A nanobody against a PUA-like domain

The binder covers a patch of strands on a PUA-like domain-containing protein from Bacillota, along with neighbouring loops and the tail of the chain. The patch mixes aromatic and aliphatic side chains with charged ones.

Target sequence: MIHELKTWSEYFHKLKTEEKTFEVRKNDRNFKVGDLLLLREYNPNTGYTNEVCWRKITYILDDPNFVKDGFVILGIKNAEVFF

Starting nanobody: QVQLVESGGGSVQPGESLRLSCQASGRLSDLFSMAWYRQAPGKQRELVARIFSFGTKIYGDSAWGRFTISRDNTRNTVYLQMTSLNVEDTAVYYCNGVRLKSPRSLNGRMYWGRGTQVTVSS

A model of the two together, with the target as the first chain:
Amino acid sequence: MIHELKTWSEYFHKLKTEEKTFEVRKNDRNFKVGDLLLLREYNPNTGYTNEVCWRKITYILDDPNFVKDGFVILGIKNAEVFF
Amino acid sequence: QVQLVESGGGSVQPGESLRLSCQASGRLSDLFSMAWYRQAPGKQRELVARIFSFGTKIYGDSAWGRFTISRDNTRNTVYLQMTSLNVEDTAVYYCNGVRLKSPRSLNGRMYWGRGTQVTVSS
Repeated sequence: MIHELKTWSEYFHKLKTEEKTFEVRKNDRNFKVGDLLLLREYNPNTGYTNEVCWRKITYILDDPNFVKDGFVILGIKNAEVFF
Repeated sequence: QVQLVESGGGSVQPGESLRLSCQASGRLSDLFSMAWYRQAPGKQRELVARIFSFGTKIYGDSAWGRFTISRDNTRNTVYLQMTSLNVEDTAVYYCNGVRLKSPRSLNGRMYWGRGTQVTVSS
């Protein structure tokens, strides 16, 4: 499964450099470990920049003791598994 | 820079077939993925089909069992074969490509065509 997600420029830059290795999202996409993310950069002033990166979900944290109800934290890594 | 030019749109009746083409301005083999999206009036743009450079195909829910994406690297063209069309398939269809800037990190840039109109009406 591939999930196409809007990513604000501030967070996108850290994802692009792999400084940020997780995503916090509403749990509205039926995310599963092994799913791919097409992360699209979005600038709030100018819209989509057409910069993207591909990532793979490797872990899902949805424990209500640590994650707000209706949200999940996605552990992600570079999708080198395409190779 | 990658330029994408769609063709093959038009008006058809329900049940008919239509083949869309998208020609890329470079070698198609240099694009990590190619895709068709569509946008109906008042709706968000949605994925119809995607094909990766390594041959894997992914279809959106709207295309299930009716549409086929394919590529011809010698013609630098990606096709969308649409069958069993219905009025809900009426939309502008957009060609999409992703070129990798860094193959190790899979960072890239997305390119869009201008779109081709498909209208299904009786």

Numbering runs sequentially along each chain, not by an antibody scheme. All structures and outcomes here come from computation, not experiment.

At the start, the binder's CDR3 pairs backbone to backbone with the target's Asn50, Val52 and Trp54, while CDR1 and CDR2 rest on the target's Ile2, Trp54 and Phe82. Each mutant carries swaps in the binder and is compared with the baseline, the best design up to that point.

1. Is the V98I/P103R mutant predicted to bind more strongly or more weakly? Prediction: more strongly, and it becomes the baseline. In CDR3, Val98 only grazes the target's Val52 and Trp54, whereas the longer Ile98 packs against the target's Leu38 and Trp54. Pro103 has no lasting contact, but Arg103 lies against the target's Phe83. Both swaps plausibly add buried surface, so neither takes sole credit.

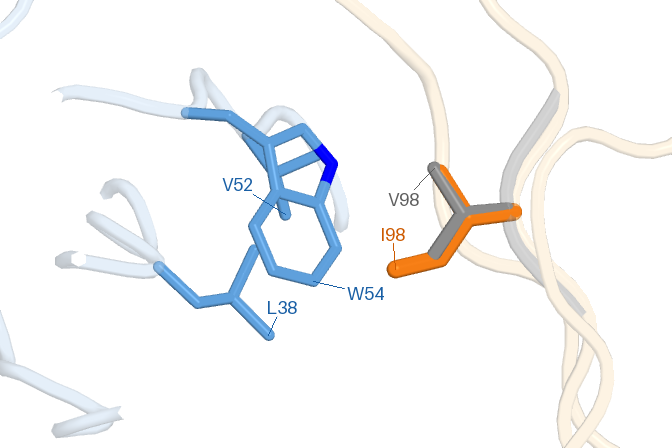
V98I beside the target's Leu38, Val52 and Trp54, with the old side chain gray, the new one orange and target residues blue. Only one of the repeated predictions is pictured each time, with dashes for its possible hydrogen bonds; the text goes by what most predictions agree on, which may be fewer bonds.

2. Does L106F/G108N compromise recognition of the target? Prediction: yes, severely, so the baseline stays. In CDR3, Leu106 makes a backbone hydrogen bond with the target's Trp54 and packs on Trp54, Ala79 and Phe83; Phe106 exchanges all this for the target's Lys16. Asn108 keeps the glycine's backbone bond to the target's Val52 and adds packing there, but binder residues 104, 105 and 107 each lose a hydrogen bond. The added bulk may unseat the loop.

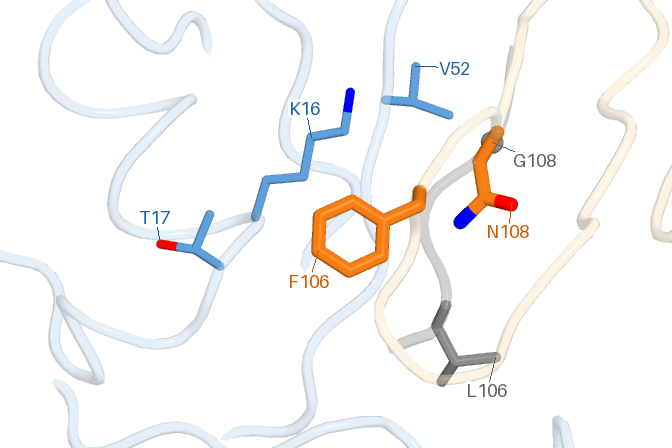
L106F/G108N with the target's Lys16, Thr17 and Val52, the old binder laid onto the new pose.

3. How does I58T/K101Y affect binding? Prediction: favourably, and this mutant is the new baseline. Thr58 in CDR2 touches the target's Ile2, as isoleucine does. In CDR3, Lys101's salt bridge to the target's Glu51 gives way to a tyrosine that both hydrogen-bonds to it and packs on it. The binder's Asn107 also gains a bond to the target's Arg55. Tyrosine's double role may help, but the swaps are not tested separately.

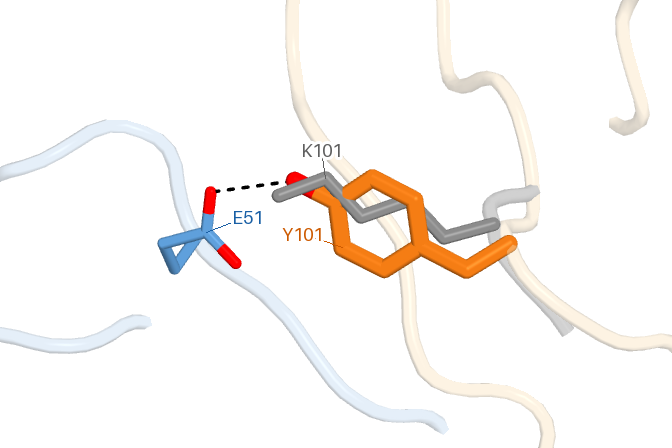
K101Y beside the target's Glu51.

4. Stronger or weaker: which describes L106T? Prediction: neither; binding is about equal and leucine stays. In this baseline, Leu106 packs on the target's Asn78 and Phe82. Thr106 keeps the backbone pairing, packs on the target's Ala79, and adds hydrogen bonds to the target's Arg55 and the backbone of Trp54 and Ala79. These may offset the lost packing and a lost salt bridge between the binder's Arg50 and the target's Glu4.

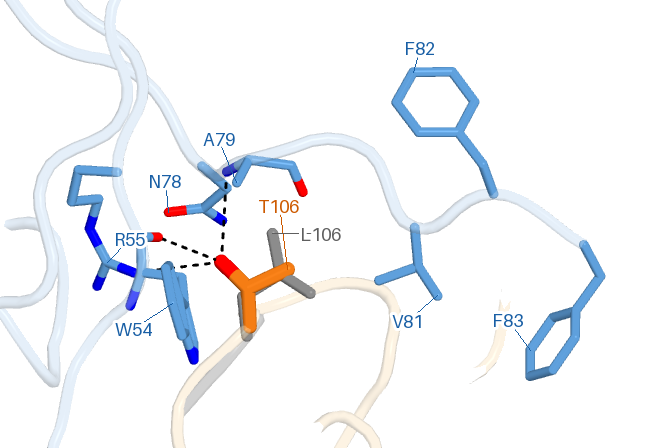
L106T among the target's Trp54, Arg55, Asn78, Ala79 and Val81 to Phe83.

5. Does F32I impair recognition? Prediction: no, recognition improves, and the swap joins the baseline. In CDR1, Phe32 contacts the target's Trp54, Phe82 and Phe83, while Ile32 contacts only Phe82. The shorter list of partners does not explain the gain. Perhaps a smaller side chain lets the surrounding aromatic rings settle more comfortably.

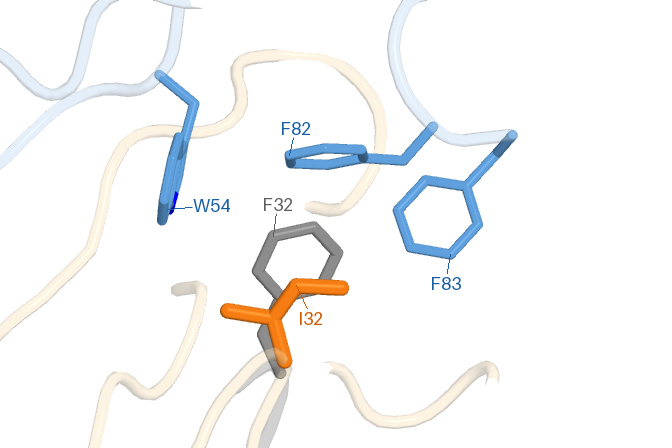
F32I beside the target's Trp54, Phe82 and Phe83.

6. What does L106F alone do to binding? Prediction: binding suffers, and the swap is dropped. Leu106 now nestles among the target's Trp54, Asn78, Val81, Phe82 and Phe83. Phe106 keeps the backbone pairing, Trp54 and Phe83, but trades the rest for the target's Ala79 and Glu80. The binder's Ile32 loses the target's Phe82, and its Ser105 loses a bond to the target's Asn78. A rigid ring seems too large here, given that leucine and threonine both fit.

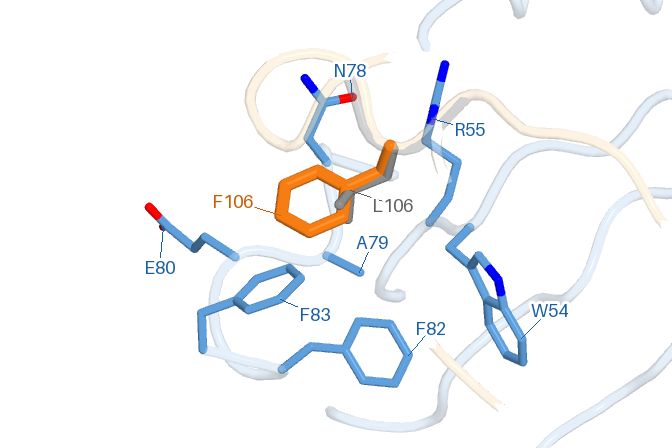
L106F among the target's Trp54, Arg55, Asn78 to Glu80, Phe82 and Phe83.

7. Does I98K bind more strongly or more weakly? Prediction: far more weakly, so isoleucine stays. Ile98 sits against the target's Leu38 and Trp54. With lysine, the modelling finds no reliable binding arrangement, so new contacts cannot be described. The likely problem is the cost of burying a charge against nonpolar side chains.

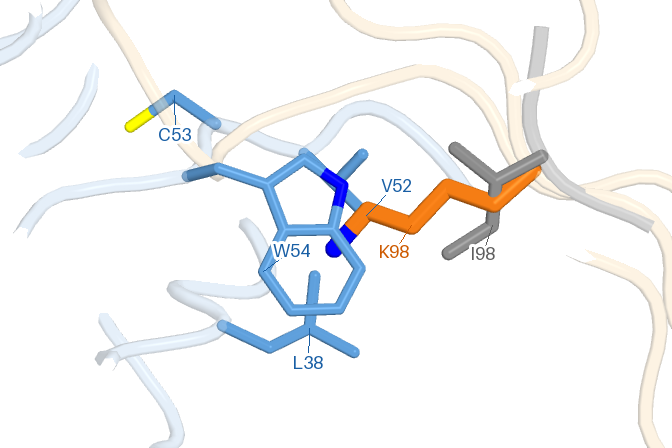
I98K laid onto the earlier design's pose, with the target's Leu38, Val52, Cys53 and Trp54.

8. Does R103K/R104Q compromise recognition? Prediction: no, it is essentially unaffected, and the baseline stands. Lys103 lies on the target's Phe83 just as arginine does, suggesting that either long, positive side chain suits the ring. Its CDR3 neighbour 104 bonds to the target's Asn78 through the backbone, which glutamine supplies equally well.

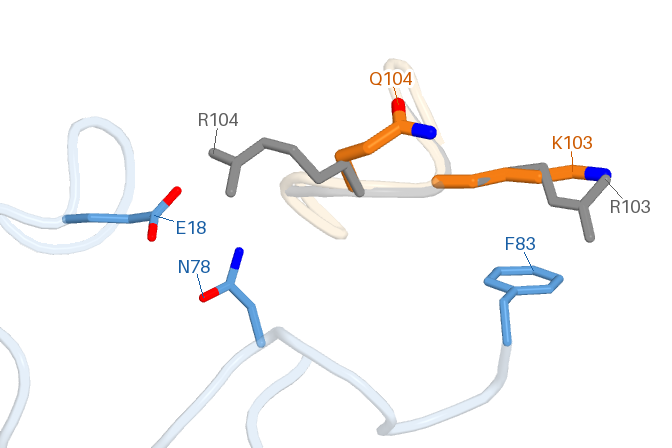
R103K/R104Q with the target's Glu18, Asn78 and Phe83.

9. How would you characterise the effect of S33N/R103Q? Prediction: unfavourable; binding weakens and neither swap is kept. CDR1 position 33 only brushes the target's Trp54 as either serine or asparagine. Gln103 gives up arginine's contact with the target's Phe83 and merely skims Phe82. The binder's Leu106 gains the target's Ala79 but loses Trp54, Val81 and Phe83. A looser hold on the target's tail is a plausible cause, though Asn33 may contribute.

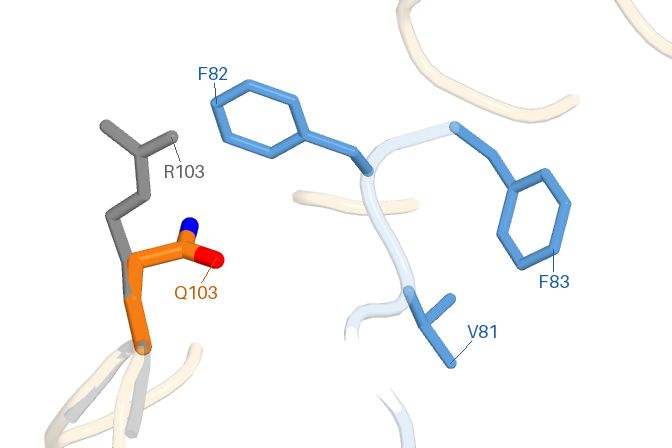
R103Q beside the target's Val81, Phe82 and Phe83.

10. Pick the word for I32V/R103G's binding: stronger or weaker? Prediction: weaker, so the baseline holds. Val32 retains isoleucine's contact with the target's Phe82, but Gly103 has no side chain to lay on Phe83. The binder's Leu100 and Leu106 also lose that ring, although its Phe54 picks it up. This fits a role for position 103 in steadying the tail, without ruling out a cost from valine.

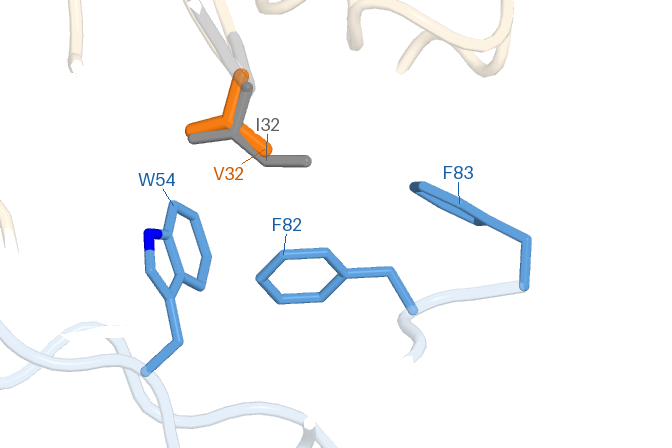
I32V beside the target's Trp54, Phe82 and Phe83.

11. Is recognition compromised by I98V/N107R? Prediction: yes, greatly, and both swaps are discarded. Val98 loses isoleucine's packing on the target's Leu38 and Trp54, leaving only glancing contact. In CDR3, Asn107 hydrogen-bonds to the target's Arg55 and the backbone of Lys16. Arg107 makes neither bond and brings a positive charge close to that lysine. Poorer filling and charge repulsion probably add up.

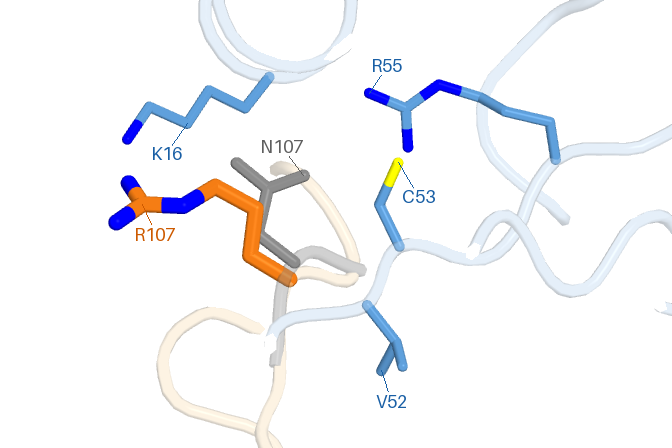
N107R with the target's Lys16, Val52, Cys53 and Arg55.

12. What effect does I32F/F52L have on binding? Prediction: an unfavourable one, leaving the baseline in place. Phe32 contacts the target's Trp54 and Phe83 instead of Phe82. In CDR2, Leu52 keeps phenylalanine's contacts with the target's Ile2 and Trp54 but also misses Phe82. Since the first swap reverses the gain of mutant 5, the cost of leucine itself is uncertain.

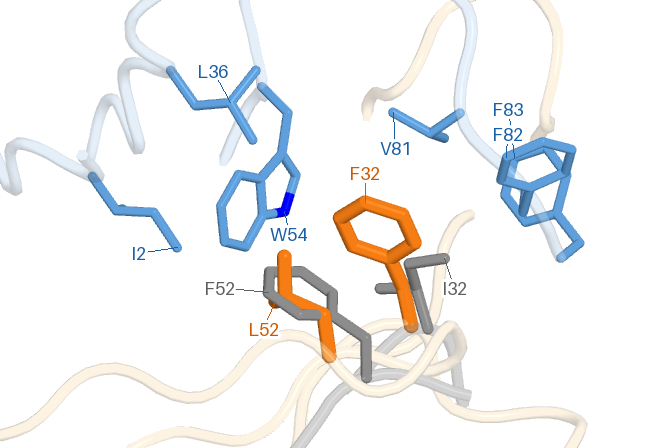
I32F/F52L with the target's Ile2, Leu36, Trp54 and Val81 to Phe83.

13. Is R50E/N107S a stronger or a weaker binder? Prediction: much weaker, and it is set aside. In CDR2, Arg50 forms a salt bridge with the target's Glu4 and packs on Trp54; Glu50 pairs with the target's Arg40 instead. Ser107 loses asparagine's bonds to the target's Lys16 and Arg55 and touches Cys53. The whole binder shifts, taking its Ile32 and Phe52 off the target's Phe82. The new salt bridge apparently cannot repay these losses.

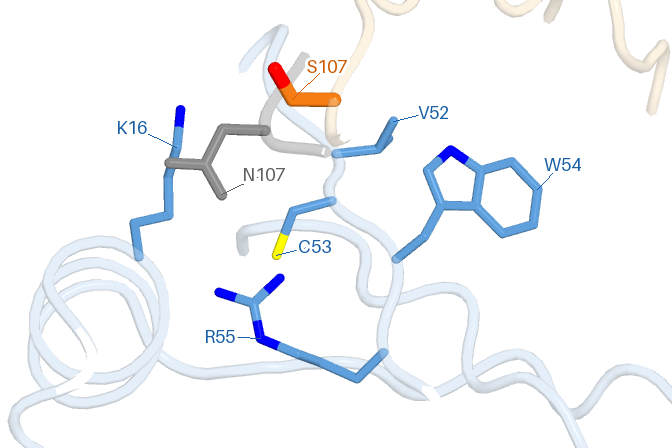
N107S with the target's Lys16 and Val52 to Arg55.

14. Does R109F harm recognition? Prediction: no, it is about unchanged, and arginine is retained. In CDR3, Arg109 packs on the target's Asn50 and forms a salt bridge with Glu51. Phe109 packs on both. Covering this surface seems to be worth about as much as pairing with its charge.

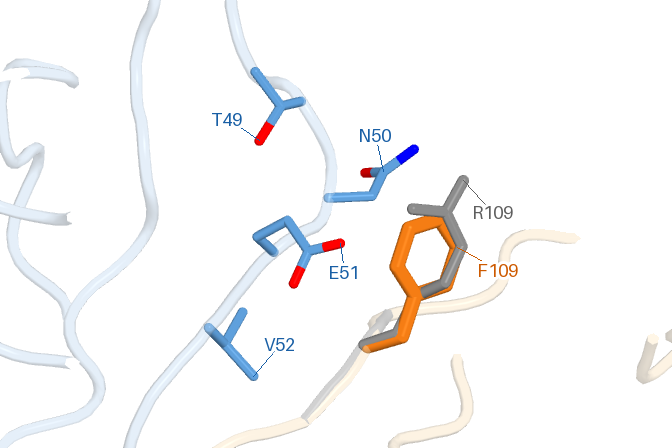
R109F beside the target's Thr49, Asn50, Glu51 and Val52.

15. How does binding respond to R50L/R104K? Prediction: it suffers, so the baseline remains. Leu50 touches the target's Ile2 but gives up both the Glu4 salt bridge and the packing on Trp54. Lys104 preserves the backbone bond to the target's Asn78, as glutamine does in mutant 8, making position 50 the likelier cause.

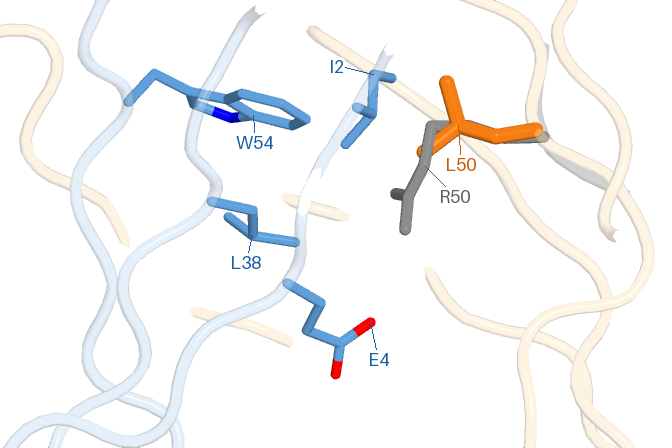
R50L with the target's Ile2, Glu4, Leu38 and Trp54.

16. Stronger or weaker: which fits R50F? Prediction: weaker, and arginine stays. Phe50 keeps the packing on the target's Trp54 and adds Ile2, but cannot form the salt bridge to Glu4. This single swap suggests that nonpolar contact does not replace the charge pair, in line with the leucine and glutamate mutants.

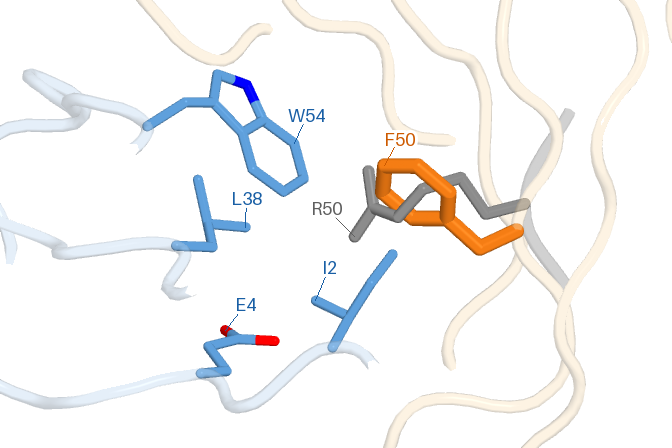
R50F with the target's Ile2, Glu4, Leu38 and Trp54.

17. Does F52W/Y101F compromise recognition? Prediction: yes, by a large margin, and neither swap is adopted. Trp52 still contacts the target's Ile2 and Trp54 but, like Leu52, loses Phe82. Phe101 lacks tyrosine's hydroxyl and holds no steady contact with the target's Glu51. The binder's Leu106 also leaves the target's Phe83. Either swap, or both, could be responsible.

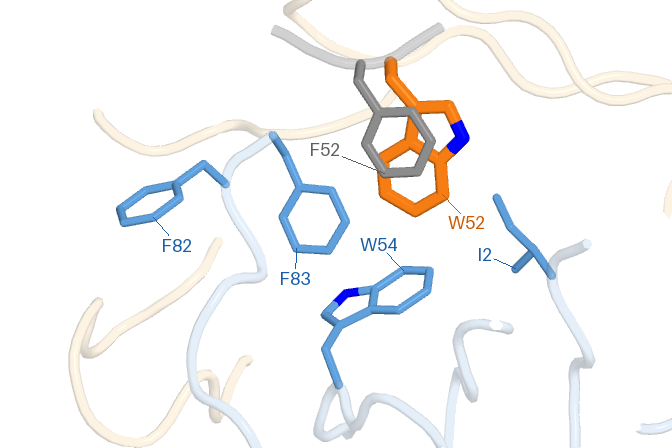
F52W with the target's Ile2, Trp54, Phe82 and Phe83.

The best design overall is mutant 5, carrying F32I/I58T/V98I/K101Y/P103R. It is predicted to bind far better than the starting nanobody, and its interface is modelled with confidence.

Final sequence: QVQLVESGGGSVQPGESLRLSCQASGRLSDLISMAWYRQAPGKQRELVARIFSFGTKTYGDSAWGRFTISRDNTRNTVYLQMTSLNVEDTAVYYCNGIRLYSRRSLNGRMYWGRGTQVTVSS

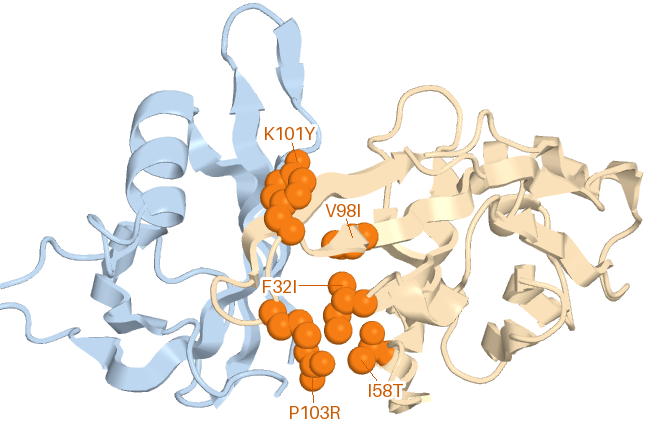
The whole final complex, with the target pale blue, the binder pale orange and side chains that differ from the start as orange spheres.

What does this target want? The predictions favour a CDR3 whose residues 106, 108 and 110 pair with the target's strand edge, surrounded by well-fitted nonpolar side chains. On the binder, that means isoleucine at 98 against the target's Leu38 and Trp54, isoleucine at 32 and phenylalanine at 52 against the target's Phe82, and leucine or threonine at 106. A long, positive side chain at 103 suits the target's Phe83.

Among polar contacts, the predictions favour the binder's Arg50 opposite the target's Glu4, its Tyr101 at the target's Glu51, and its Asn107 between the target's Lys16 and Arg55. Binder positions 104 and 109 appear more forgiving. The clearest things to avoid are lysine at 98, phenylalanine at 32 or 106, and loss of the positive charge at 50. Changes to Phe52, Asn107 or Gly108, removal of the Tyr101 hydroxyl, and glutamine or glycine at 103 also look risky, although that evidence comes only from paired swaps.